Client: A tyrosine sits among leucines and charged residues on the helical surface I want to bind. The target is the exodeoxyribonuclease VII small subunit from Synechococcales.

Target sequence: MTAAKKREPRASRVASEEMARESWATELAELSYNQARIALELALGQLQSEDLEVEAMADLYRLALGYARRCEQVLEQVEQEIIQLDTSNLEEER

Starting minibinder, 63 residues: LNIVKPFIERAEKRAAEVEKIIADPNSSSSEIFDAIADDIKASDKDLDDGPKKLEEAEKEFLN

Computed backbone of the complex, before any changes:
């Protein structure tokens, strides 16, 4: 398992966009709000680096955007849970 | 309650504009950097505000 991940060559990174896209989405979905929030702040700090090329800026933007989207998903879920919890509490506690 | 939907809508609009700036051959590196930073800063602010507003909504629920 660990060796298989280390064994993945650069060709896998270049050729396996479909797998990378699915893996990225899965990893984002596993982040807690705090984890995604911290990652977003770290990406912001790196975006302020003077060494960044445009390609690196776009990569960091993509990471930051993914983390921000995850944060938004968590907040949306919490809002829905508050609304549905209110409804469920009225039903269940009766 | 409509706290989070406006955040998402604003973020989607900004992301679309940032993509246009990145794709525009006239954009300088500085212009692209500013657009990315502005978008992420705006999202950062909304994400700081959102939990507070949700906590206020939860308090109203308990009322």
């Amino acid at each position: 398992m660990t060796a298989a991940k280390k064994r993945e060559p650069r060709a896998s990174r270049v050729a396996s966009e479909e797998m990378a896209r699915e893996s990225w989405a899965t990893e984002l979905a596993e982040l807690s709000y705090n984890q995604a929030r911290i990652a977003l702040e770290l990406a912001l700090g790196q975006l302020q680096s003077e060494d960044l090329e445009v390609e690196a800026m776009a990569d960091l933007y993509r990471l930051a955007l993914g983390y921000a989207r995850r944060c938004e998903q968590v907040l949306e879920q919490v809002e829905q849970e508050i609304i549905q919890l209110d409804t469920s509490n009225l039903e269940e506690e009766r | 309650l409509n706290i989070v939907k406006p955040f998402i809508e604003r973020a989607e609009k900004r992301a679309a504009e940032v993509e246009k700036i990145i794709a525009d051959p006239n954009s300088s590196s500085s212009e692209i950097f500013d657009a990315i930073a502005d978008d992420i800063k705006a999202s950062d602010k909304d994400l700081d505000d959102g939990p507070k507003k949700l906590e206020e909504a939860e308090k109203e629920f308990l009322n």

How do they fit together?

Consultant: Every structure and effect on binding here comes from computation, not experiment. That tyrosine, target Y61, meets binder V18 and I22 from the first helix and I36, D39 and I40 from the second. The second helix continues past target R37 and L75 toward D86.

Client: What happens with the binder replacements F33L, L47A and F61A together?

Consultant: Predicted binding is far weaker. In the parent, meaning the best design so far, these second-helix residues touch separate patches: F33 meets target L47, Q48 and M57, binder L47 meets target R37, A68 and C71, and F61 meets target D86. Shrinking all three plausibly removes packing, but no reliable complex emerges, and none can be blamed individually.

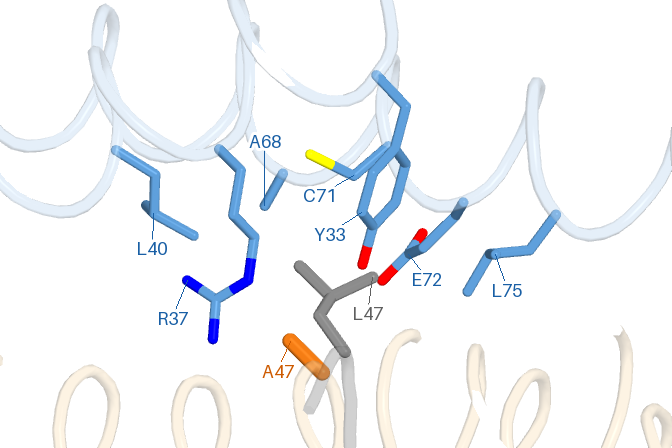
Binder L47A is overlaid on the parent's pose near target Y33, R37 and C71, with the old side chain gray, the new one orange and target residues blue. In every panel, a dashed line is a polar contact in that particular model; only those that persist from model to model count as bonds in the text.

Client: What about A11R, D39M and S43H?

Consultant: That design is computed to be highly unfavorable, with no dependable placement. Methionine cannot reproduce binder D39's hydrogen bond to target Y61, and arginine at 11 might repel target R69. Binder S43 has no steady contact to lose. Their separate effects remain unknown.

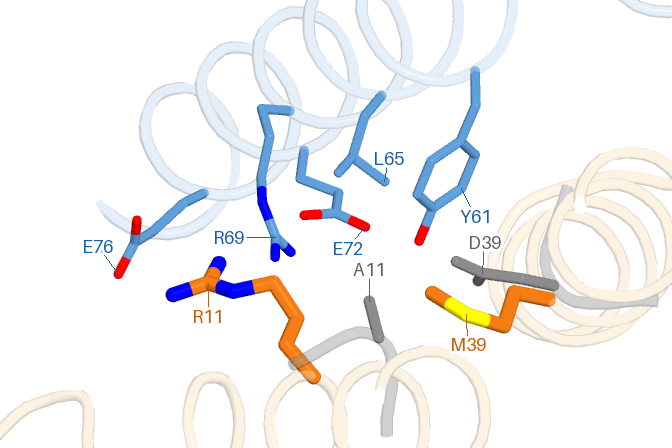
Binder A11R and D39M are overlaid on the parent's pose near target Y61, R69 and E72.

Client: And F61V alone?

Consultant: It is predicted to strengthen binding, so this design becomes the parent. Near the binder's C-terminus, valine keeps the contact with target D86, adds L85 and makes a backbone hydrogen bond to target N89. A smaller hydrophobic group may let the helix end settle closer.

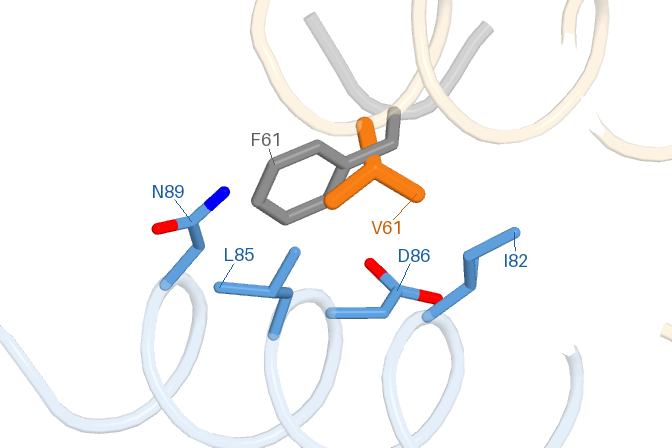
Binder F61V is shown with target L85, D86 and N89.

Client: What does reversing a nearby charge with E58K do?

Consultant: It is predicted to be neutral and is not kept. Either side chain rests against target I82, suggesting that the carbon stem matters more than the charge. Elsewhere, binder F7 loses contact with target E72 and L75.

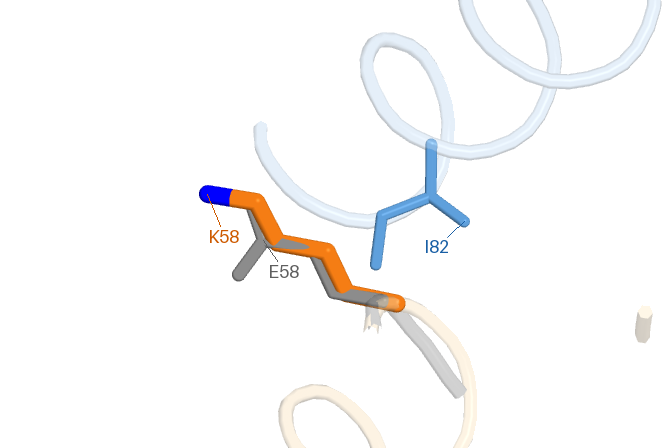
Binder E58K appears beside target I82.

Client: How does I36L fare in the second helix?

Consultant: Predicted binding is about the same, and the parent stays. Leucine retains target M57 and Y61 but loses target L47. Binder I40 gains target L65, while other contacts lapse, including binder E19's salt bridge to target R62. This hydrophobic patch seems to accept either shape.

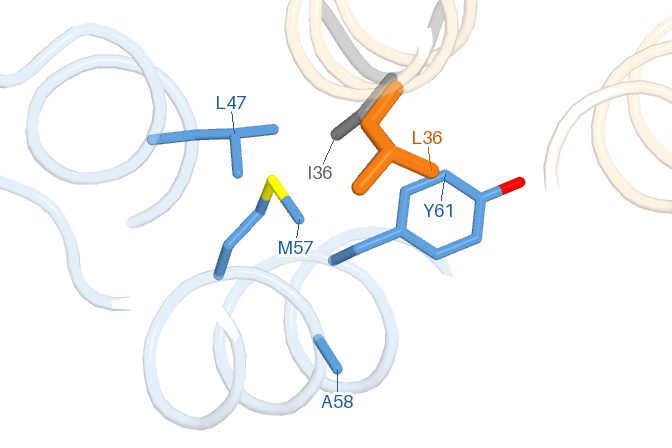
Binder I36L is shown among target L47, M57 and Y61.

Client: And D48L, farther along that helix?

Consultant: This design is expected to be a much weaker binder. Binder D48 only grazes target R37, and the variant has no trustworthy pose, so contacts explain little. Losing a negative charge near that arginine may contribute.

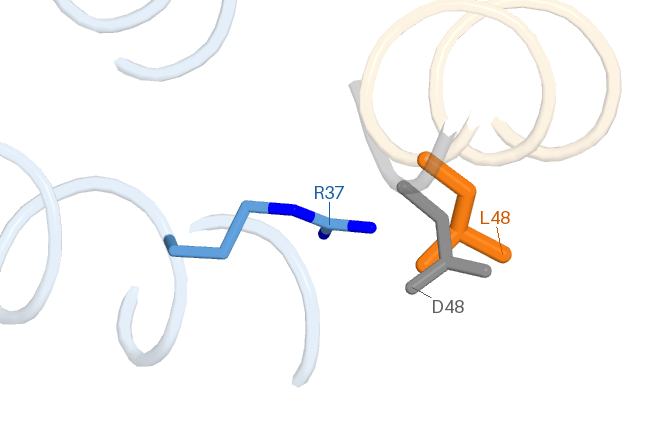
Binder D48L is superimposed on the parent's pose beside target R37.

Client: What about A11K in the first helix?

Consultant: The replacement is predicted to be neutral and is left behind. Alanine brushes target R69 and E72, whereas lysine lies against E72 without forming a salt bridge. Binder I40 and L62 gain contacts while F7 loses some, perhaps an even trade.

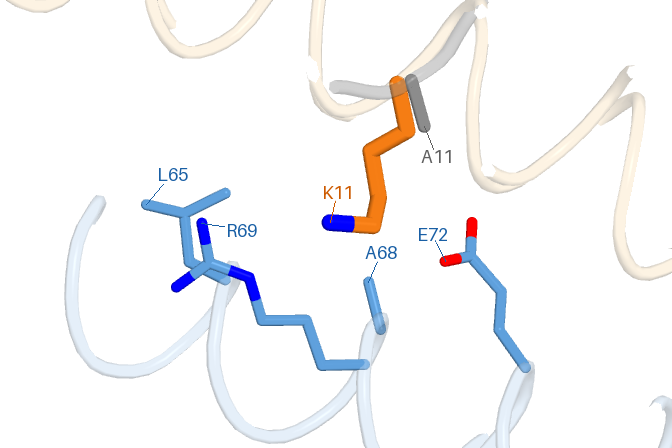
Binder A11K appears with target R69 and E72.

Client: Does S29A change anything?

Consultant: Predicted binding is essentially unchanged, so serine stays. Both small side chains merely skim target V54 and M57, consistent with a position at the interface's edge.

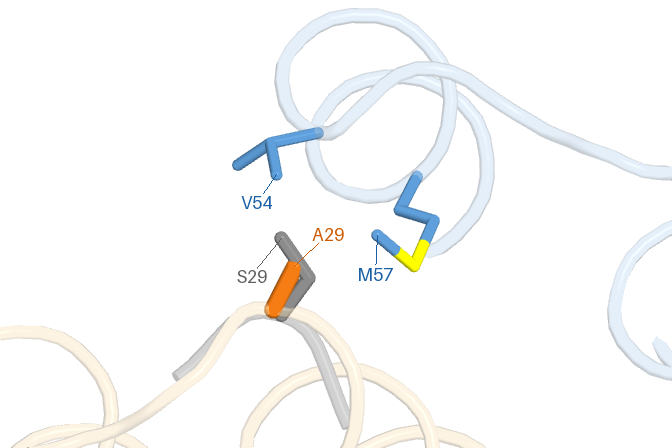
Binder S29A is shown near target V54 and M57.

Client: Suppose V4L, A15Q and D48E come together.

Consultant: They are predicted to be strongly deleterious, leaving no credible bound arrangement. In the parent, V4 nestles against target L75, E76 and E79, A15 lies near target Y61 and R69, and D48 near target R37. Each replacement lengthens a side chain, so crowding is possible, but I cannot say where.

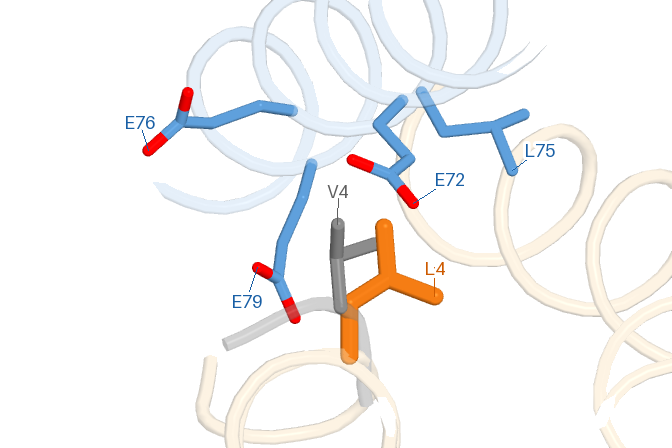
Binder V4L is laid onto the parent's pose among target L75, E76 and E79.

Client: What about V18L by itself?

Consultant: It is predicted to weaken binding greatly. Binder V18 sits directly against target Y61. No reliable pose shows what leucine does, but its longer reach may be too much for the space beside the ring.

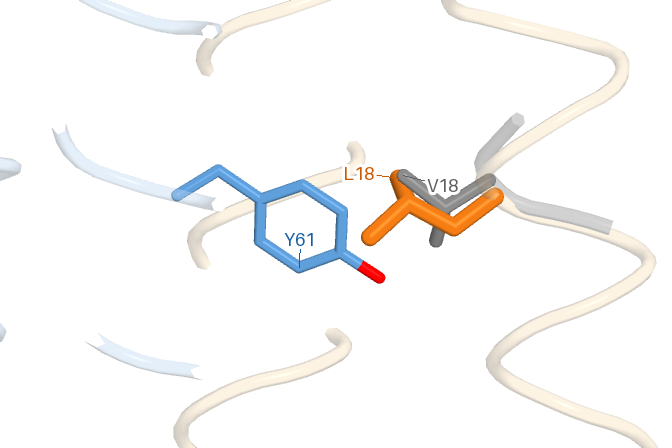
Binder V18L is overlaid on the parent's pose beside target Y61.

Client: And V4H?

Consultant: Predicted binding is much weaker, and the binder's placement becomes uncertain. Besides packing against the target, V4 makes a backbone hydrogen bond to target E79. A larger, more polar ring may disturb both interactions.

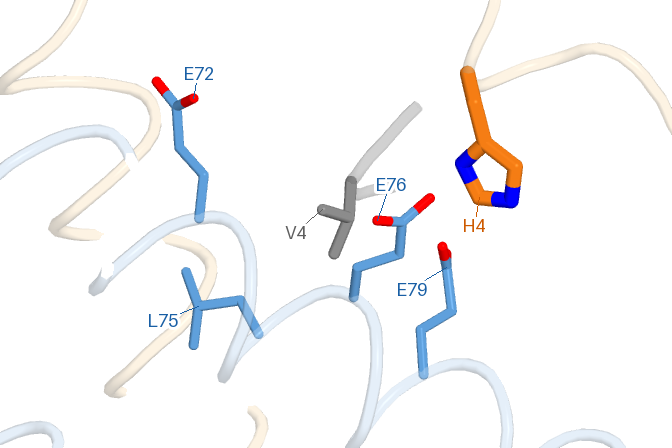
Binder V4H is superimposed on the parent's pose near target L75, E76 and E79.

Client: How does binder L47Y fare?

Consultant: It is computed to be very unfavorable. The parent's leucine fits against target R37, A68 and C71, with a backbone hydrogen bond to target Y33. Tyrosine's ring and hydroxyl may not fit there, though no dependable model confirms that.

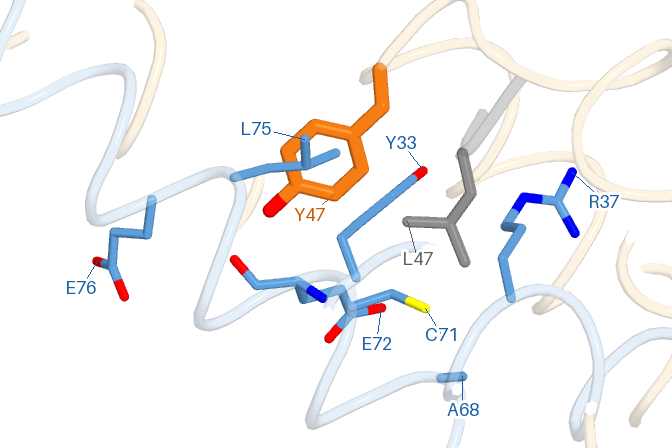
Binder L47Y is laid onto the parent's pose among target Y33, R37, A68 and C71.

Client: What does E19W do?

Consultant: This design is expected to be a far weaker binder than the parent. It removes the first helix's salt bridge to target R62, and tryptophan's contacts cannot be assigned reliably. In this sequence, the ring apparently fails to make up for the loss.

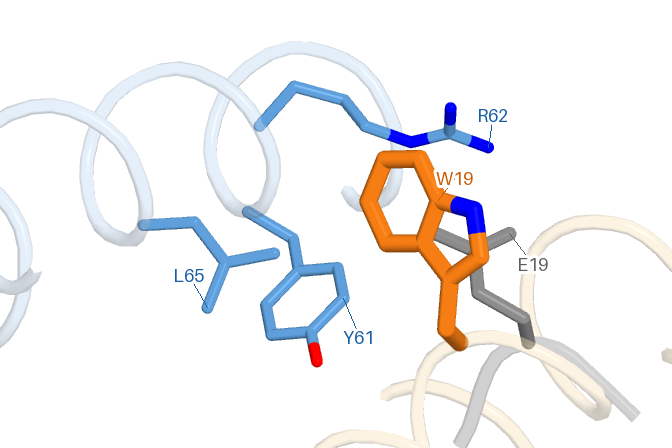
Binder E19W is overlaid on the parent's pose near target Y61, R62 and L65.

Client: Back at position 29, what about S29D?

Consultant: It is predicted to be neutral and is not adopted. Aspartate touches target V54 more fully than serine does, while binder F33 loses target L47. Together with the alanine result, this suggests tolerance for small side chains, charged or not.

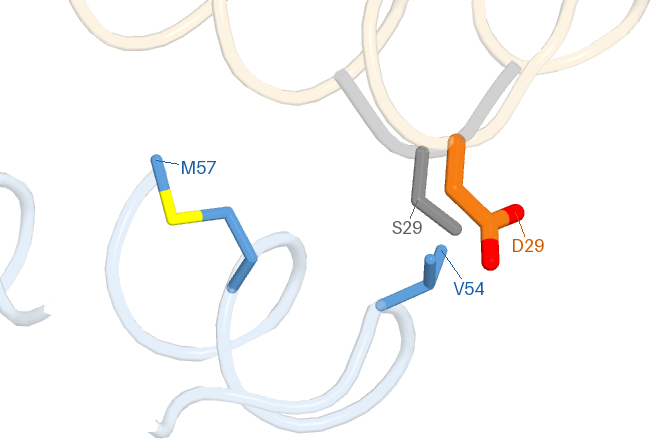
Binder S29D appears with target V54 and M57.

Client: And A57W?

Consultant: The replacement is predicted to be severely deleterious. Alanine, late in the second helix, only just reaches target I82. The variant cannot be placed with confidence, but light contact may reflect a narrow gap that cannot hold tryptophan.

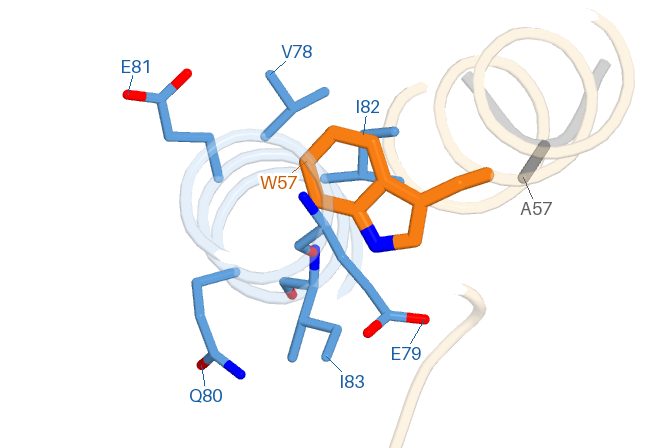
Binder A57W is superimposed on the parent's pose near target V78, E79 and I82.

Client: What happens with D44L, midway along that helix?

Consultant: Predicted binding is stronger, and D44L joins F61V in the parent. Aspartate forms a salt bridge with target R37 but also sits close to the negative target E41. Leucine packs against target R37, L40 and E41, while binder D48 takes up a salt bridge to R37. The likely benefit is less repulsion and more hydrophobic contact, with the arginine still paired.

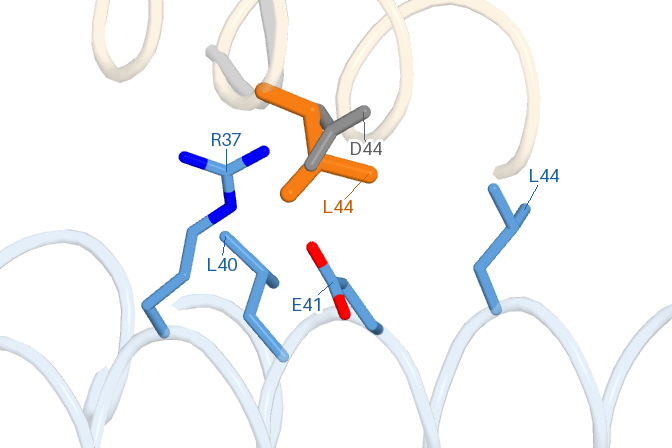
Binder D44L is shown among target R37, L40, E41 and L44.

Client: On that parent, what does A11Q do?

Consultant: It is computed to make little difference, so alanine remains. Like lysine, glutamine reaches target E72 without evident benefit. Binder A15 gains target L65, while binder L44 loses target R37.

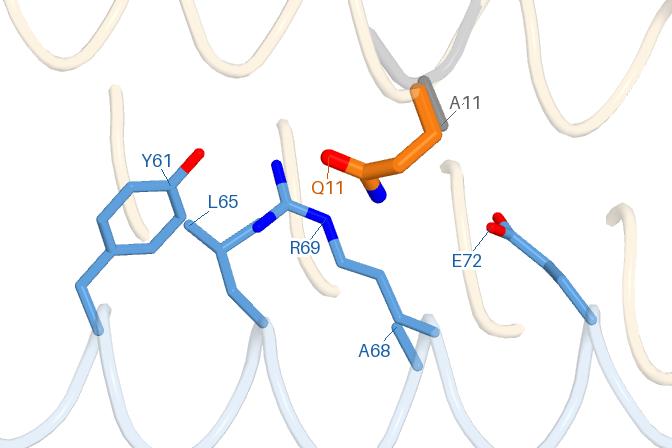
Binder A11Q appears with target L65, R69 and E72.

Client: And K5N, E19W and P51L together?

Consultant: The combination is predicted to be beneficial, and all three are kept. Binder W19 trades the salt bridge for packing against target Y61, R62 and L65. Binder N5, like the lysine before it, hardly touches the target, and L51 engages target Y33 and L75 less than proline does.

Tryptophan's broad contact is a tempting explanation, yet E19W alone is computed to be highly unfavorable in the earlier parent. Its effect may depend on D44L or its companions; leucine at 51, for instance, could make the second helix more regular. No single replacement can take the credit.

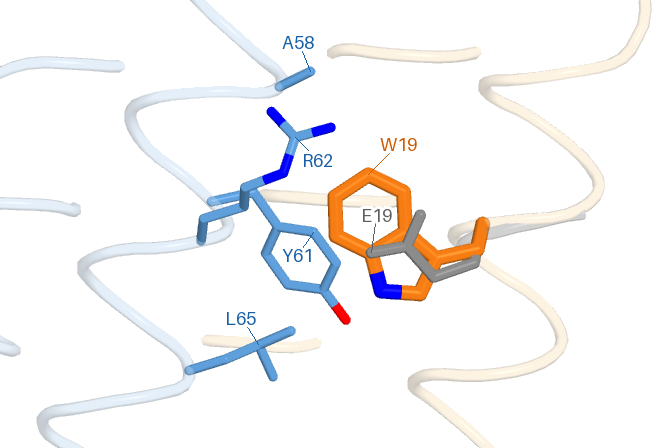
Binder E19W is shown with target A58, Y61, R62 and L65.

Client: Which design is best overall?

Consultant: The one carrying K5N, E19W, D44L, P51L and F61V. It is expected to be a far stronger binder than the start, and its interface is modelled with confidence.

Its sequence is: LNIVNPFIERAEKRAAEVWKIIADPNSSSSEIFDAIADDIKASLKDLDDGLKKLEEAEKEVLN

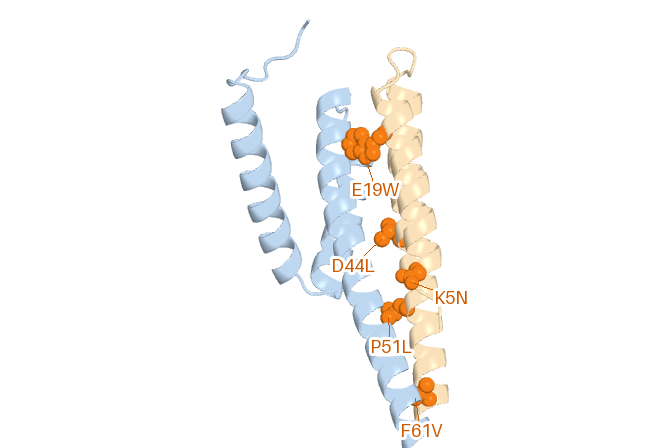
The whole final complex shows the target in pale blue and the binder in pale orange, with side chains that differ from the start as orange spheres.

Client: So what does this target want from a binder?

Consultant: The predictions favor a long hydrophobic face with a few well-placed polar partners. Binder V18, W19, I22 and I36 surround target Y61, and binder D39 hydrogen-bonds to it. Binder I32, F33, I40, L47 and L54 extend the packing along the target's helices. Leucine is favored over aspartate at binder position 44, near target E41, and valine over phenylalanine at 61. Acidic binder residues E12 and D48 pair with target R69 and R37, respectively.

The predictions argue against histidine for binder V4, leucine for V18 or D48, and large aromatics for L47 or A57. Binder positions 11, 29, 36 and 58 tolerate the single replacements discussed, without gain. Tryptophan at 19 is favored only in combination, so it should be judged within the sequence that carries it.